The target is egg-white cystatin.

Target sequence: ACGLPAPYLQKPNSTAPPGFPRVLDPHDPRVRTAARFGVYRYNNSSNDLFLFRESRITRALVQVVRGLKYMIHVEISRTVCDKRGHSNLDSCDFQKKKKLQQMLRCYFEVWTIPWLHQVHVPVSRC

Starting nanobody sequence, with residues numbered sequentially along each chain: QVQLVESGGGLAKPGGSLRLSCVATGTISGILLMGWYRQAPGKDRELVAEILIDGATFYADSVKGRFTISRDDAKNAVYLQMSDLKSEDTAVYYCNIGLYRPERPGDEAPYYWGQGTRVTVSS

All structures and changes in binding are computational predictions, and none has been confirmed by measurement.

The first candidate makes the nanobody swaps p.Gly30Val and p.Arg104Asn, and in the predictions it seems to bind more strongly than the starting design. In CDR1, Gly30 has no stable contact, whereas Val30 rests against target Trp115. In CDR3, Arg104 only grazes target Arg66, whereas Asn104 forms a backbone hydrogen bond with it. Covering the indole ring and removing a positive charge near an arginine may both help. This candidate becomes the running best.

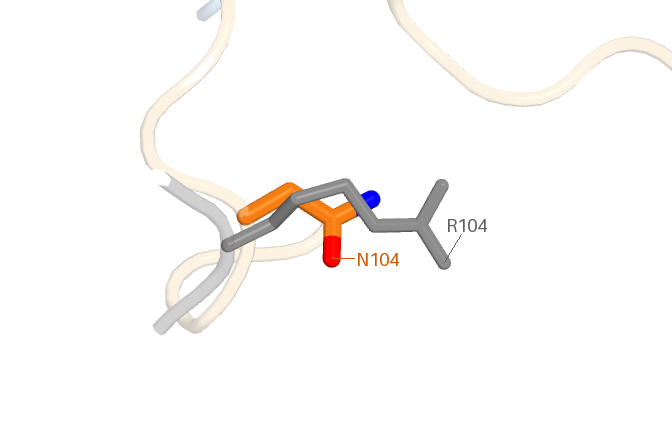
The p.Arg104Asn site, with the old side chain gray and the new one orange; target residues, blue in close-ups, are too distant to appear here. These views use one predicted model apiece and draw its polar contacts as dashes; the text goes by what most predictions agree on, which may be fewer bonds.

The p.Leu32Gly and p.Gly55Tyr variant, set against the running best, is predicted to be a far weaker binder. Leu32 in CDR1 originally lies against target Val64 and Trp115, and Gly55 in CDR2 skims target Arg30. The variant cannot be placed reliably on the target, so its contacts are unknown. Loss of a hydrophobic anchor or crowding in CDR2 could be responsible, and both swaps are dropped.

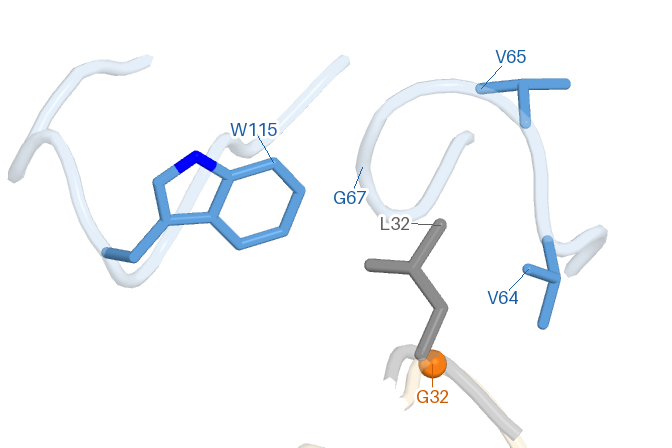
The p.Leu32Gly swap beside target Val64, Val65, Gly67 and Trp115.

With p.Val30Trp and p.Gly55Trp, the nanobody should, by computation, bind less tightly than the running best. Its Trp30 meets target Trp115 as valine does, and its Trp55 reaches target Arg30 no better than glycine. Neighbouring binder Ala56 loses its contact with that arginine. The added bulk appears to disturb CDR2 without gaining a partner, and neither swap is kept.

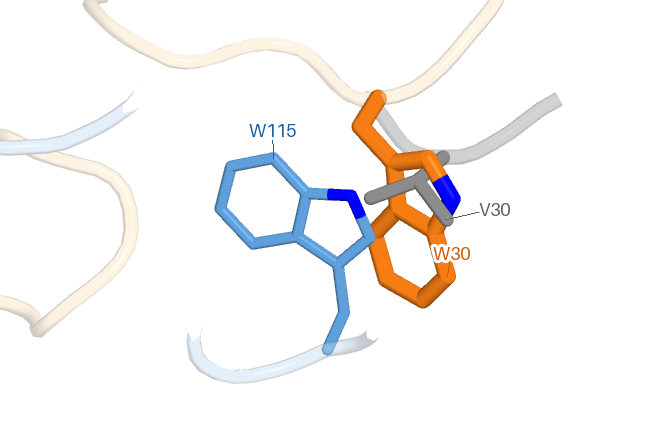
The p.Val30Trp swap beside target Trp115.

The candidate carrying p.Asp107Asn and p.Tyr111Asn seems, as modelled, to bind about as strongly as the running best. In CDR3, residue 107 loosens its contact with target Val65. Residue 111 gives up its packing against target Pro18 and Gly19 and its hydrogen bond to the Gly19 backbone, while framework Tyr37 loses its bond to the backbone of target Ala16. The contacts do not explain why these losses cost so little. The running best stands.

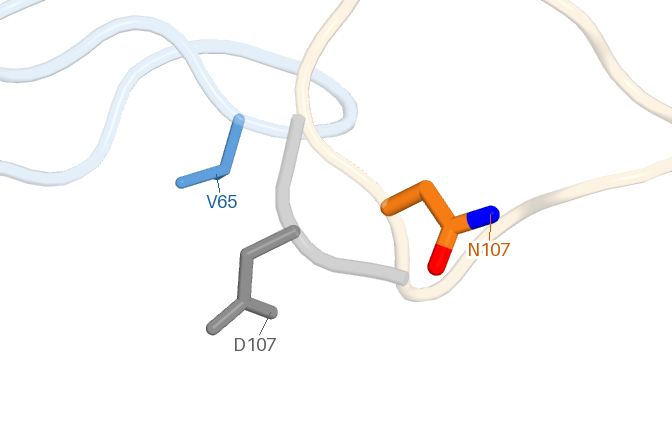
The p.Asp107Asn swap beside target Val65.

Set against the running best, the p.Arg101Asp and p.Asn104Ser variant is a stronger predicted binder. CDR3 residue 101 stays at the fringe of target Arg66, but its charge turns from positive to negative, which plausibly replaces repulsion with attraction. Binder Ser104 lies against that arginine in place of the asparagine's backbone hydrogen bond, and binder Gly106 gains such a bond. The two effects cannot be separated, and both swaps are carried forward.

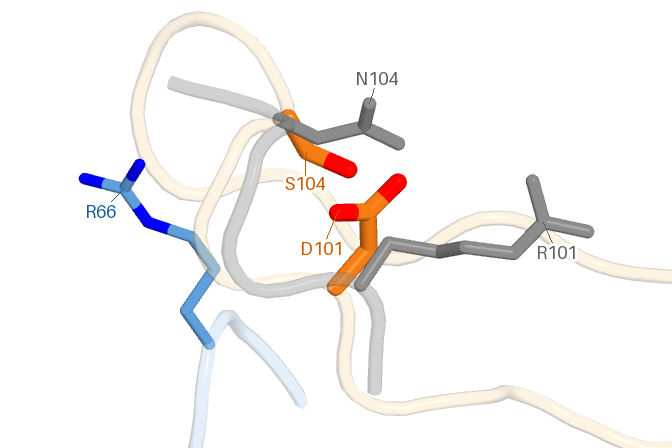
The p.Asn104Ser and p.Arg101Asp swaps with target Arg66.

The p.Val30Ile and p.Ala109Pro variant is expected to bind as well as the running best. Binder Ile30 preserves the contact with target Trp115, and Pro109 in CDR3 settles against target Val64, which alanine only brushes. Binder Leu52 also reaches that valine. However, binder Leu32 and Tyr111 lose packing against target Gly67 and Gly19, respectively, and binder Pro102 loses its backbone bond to target Arg66. Gains and losses may cancel, and the swaps are not retained.

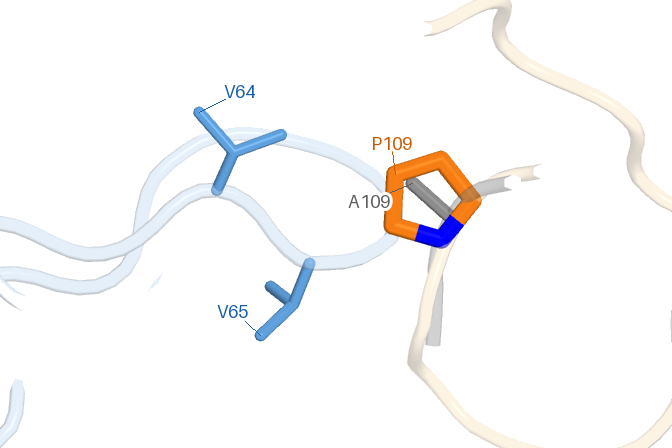
The p.Ala109Pro swap near target Val64 and Val65.

From the predictions, it seems that the p.Leu32Pro and p.Leu52Phe variant binds far less strongly than the running best. Binder Leu32 normally bridges target Val64, Gly67 and Trp115, while Leu52 in CDR2 covers target Val62. No dependable complex emerges for the variant. Proline may distort CDR1, or phenylalanine may be too large for its space. Both leucines stay.

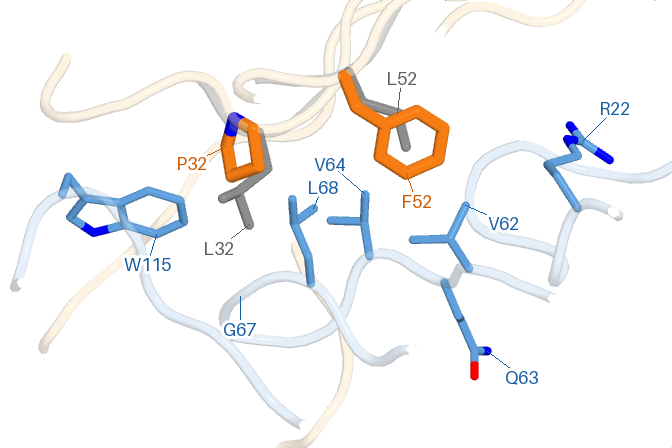
The p.Leu32Pro and p.Leu52Phe swaps among target residues including Val62, Val64, Gly67 and Trp115.

The p.Asp101Ser and p.Tyr111Gly candidate is computed to be a weaker binder than the running best. Binder Ser101 remains marginal to target Arg66 but lacks the complementary charge. Binder Gly111 loses the tyrosine's hold on target Pro18 and Gly19, and hydrogen bonds from binder Tyr37 and Gly106 also disappear. Since asparagine is tolerated at position 111, loop flexibility or the lost charge may matter more than the missing ring. The candidate is set aside.

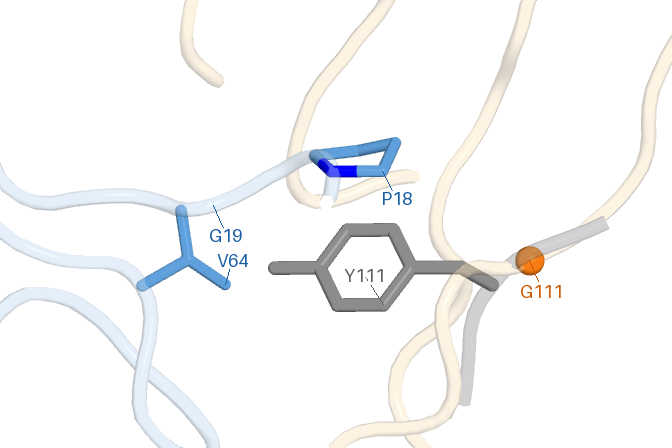
The p.Tyr111Gly swap with target Pro18, Gly19 and Val64.

The p.Asp54Glu and p.Tyr100Lys variant should, as modelled, bind less tightly than the running best. In CDR2, Asp54 contacts target Arg30 and Leu68 and hydrogen-bonds to Arg30 and Tyr70. The longer glutamate keeps target Leu68 and Tyr70 but trades Arg30 for Thr112 and Pro114. In CDR3, Tyr100 lies against target Arg66 and Trp115; lysine retains the tryptophan contact but brings a like charge close to the arginine. That probably unfavourable pairing coincides with the loss of backbone bonds to Arg66 from binder Pro102 and Gly106. Neither swap is adopted.

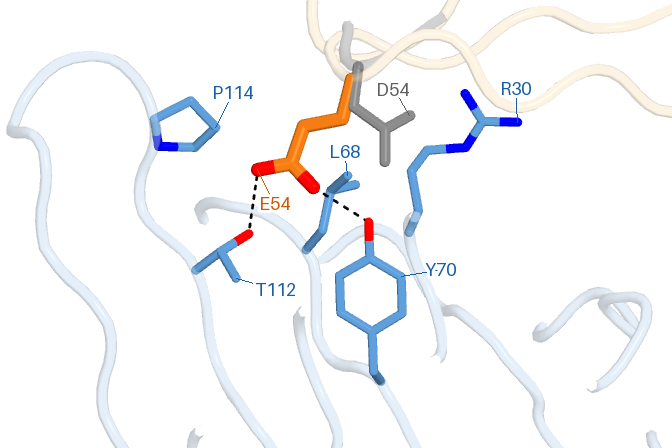
The p.Asp54Glu swap with target Arg30, Leu68, Tyr70, Thr112 and Pro114.

With p.Tyr100Ile and p.Asp107Leu, predicted binding seems weaker than that of the running best. Binder Ile100 still meets target Arg66 and Trp115, though without an aromatic face. Binder Leu107 loses the aspartate's contact with target Val65 and its main-chain hydrogen bond with Arg66, and CDR1 contacts with target Val64 and Gly67 thin out. These aliphatic side chains may suit the arginine's surroundings poorly, and the running best is unchanged.

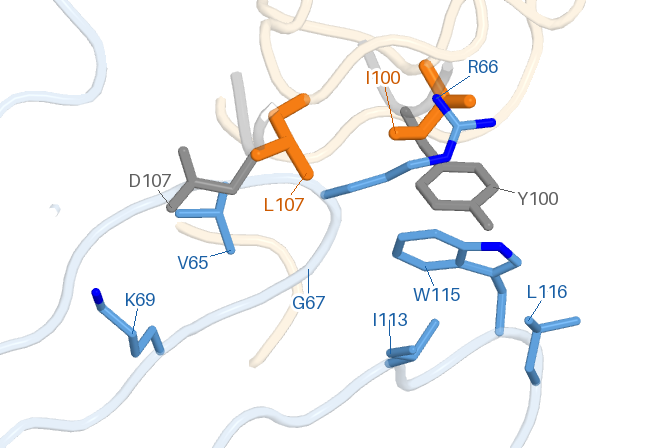
The p.Tyr100Ile and p.Asp107Leu swaps with target residues including Val65, Arg66, Lys69 and Trp115.

The p.Leu33Ala and p.Tyr112Leu variant, set against the running best, is predicted to be a stronger binder. In CDR1, Ala33 retains only a trace of the leucine's contact with target Val64. CDR3 residue 112 has no persistent target contact before or after, and binder Tyr37 loses its bond to target Ala16. The contacts do not account for the gain, although smaller side chains might let the loops settle more comfortably. Both swaps enter the running best.

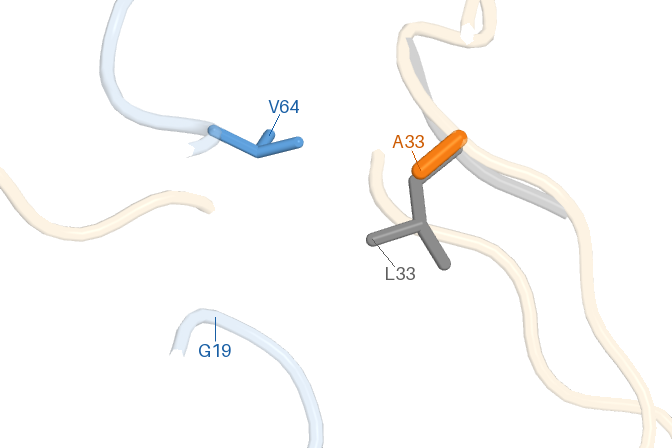
The p.Leu33Ala swap near target Gly19 and Val64.

The candidate with p.Gly106Met and p.Tyr111Phe is expected to bind as well as the running best. Where binder Gly106 now only skims target Arg66, methionine forms a main-chain hydrogen bond with it and reaches the target's Trp111. The binder's Phe111 still covers target Pro18, Gly19 and Val64 but, lacking a hydroxyl, loses the bond to Gly19. Binder Glu108 also bonds to target Arg66, yet the rearrangement brings no net advantage and is not kept.

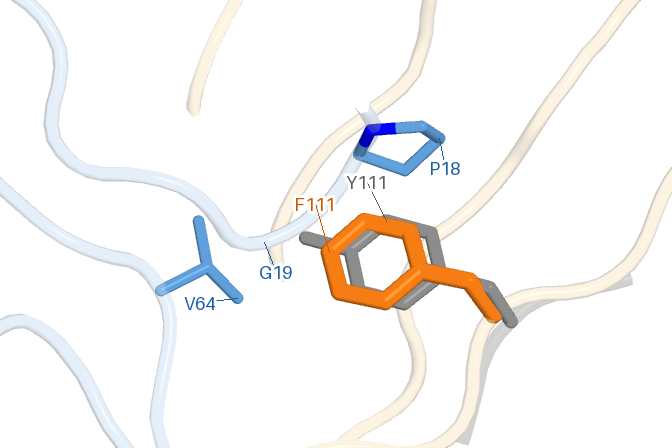
The p.Tyr111Phe swap with target Pro18, Gly19 and Val64.

It seems from the computation that the p.Ser104Trp and p.Tyr111Trp variant binds about as strongly as the running best. Binder Trp104 keeps serine's backbone bond to target Arg66 but not its packing. Binder Trp111 covers target Pro18, Gly19 and Val64 without tyrosine's hydrogen bond, again suggesting that this bond is dispensable. Both sites appear to have room for a large ring, but serine and tyrosine remain.

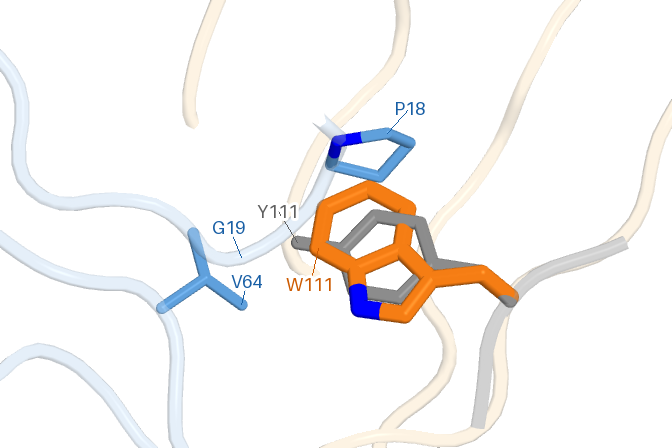
The p.Tyr111Trp swap with target Pro18, Gly19 and Val64.

Compared with the running best, the p.Asn96Trp and p.Ser104Met variant is a weaker predicted binder. CDR3 residue 96 touches target Pro18 in either form, and binder Met104 keeps only the backbone bond to target Arg66. Because position 104 tolerates tryptophan, crowding at 96 is the likelier cause, though the contacts do not show it. Both swaps are discarded.

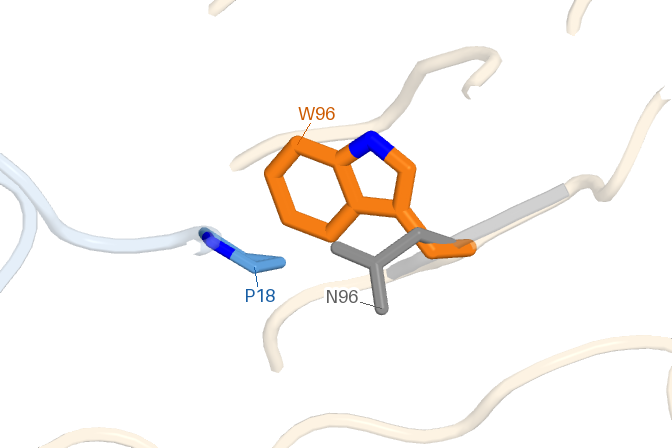
The p.Asn96Trp swap beside target Pro18.

The p.Ser104Asn and p.Gly106Ser variant should, by prediction, bind as well as the running best. Binder Asn104 retains the backbone bond to target Arg66 but loses serine's packing, while binder Ser106 gains a backbone bond to the same residue. One interaction may substitute for the other, and the running best stays.

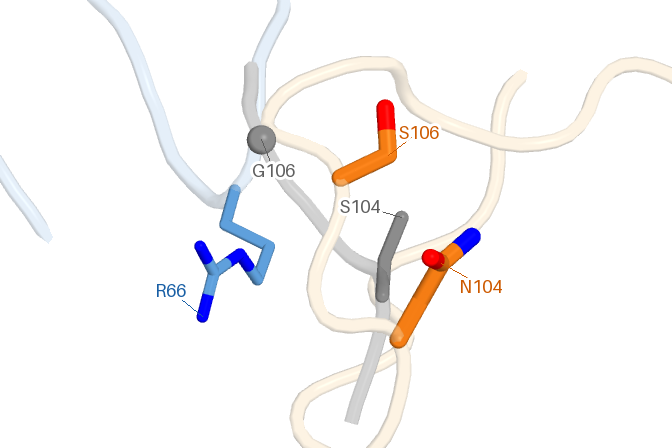
The p.Ser104Asn and p.Gly106Ser swaps with target Arg66.

The best design overall carries p.Gly30Val, p.Leu33Ala, p.Arg101Asp, p.Arg104Ser and p.Tyr112Leu, and is predicted to bind far more strongly than the start, through a confidently modelled interface.

Final sequence: QVQLVESGGGLAKPGGSLRLSCVATGTISVILAMGWYRQAPGKDRELVAEILIDGATFYADSVKGRFTISRDDAKNAVYLQMSDLKSEDTAVYYCNIGLYDPESPGDEAPYLWGQGTRVTVSS

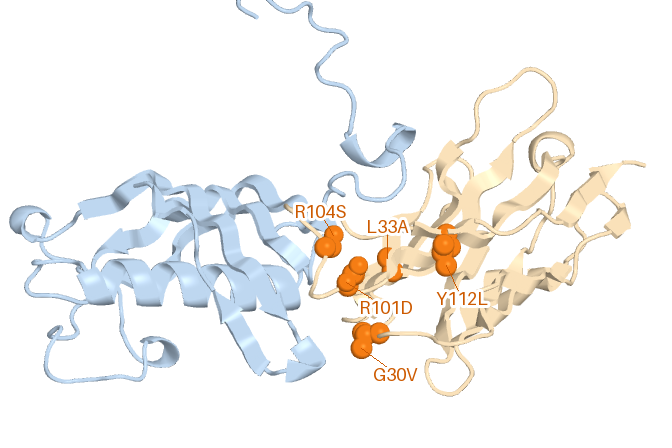
The final complex, with the target pale blue, the nanobody pale orange and side chains that differ from the start as orange spheres.

The predictions favor a binder that covers the target's hydrophobic Val62, Val64, Leu68 and Trp115 with medium-sized aliphatic side chains, here Val30, Leu32, Leu52 and Ile53. They also favor acidic or polar partners for its basic residues: binder Glu50 and Tyr37 at target Arg22, binder Asp54 at target Arg30, and binder Asp107 at target Lys69. Target Arg66 is best served by the binder's aromatic Tyr100, backbone hydrogen bonding from CDR3 and no positive charge at positions 100, 101 or 104. Binder Tyr37, Asn96, Tyr111 and Trp113 surround target Pro18, with position 111 accepting other rings or asparagine. Binder Ala33 and Leu112 are favored as a pair, for unclear reasons.

Because every swap is tested alongside another, individual blame is uncertain. The predictions argue most strongly against the pairs that put glycine or proline at binder position 32. They also disfavor those with bulky rings at 55 or 96, glutamate at 54, lysine or isoleucine at 100, leucine at 107 or glycine at 111.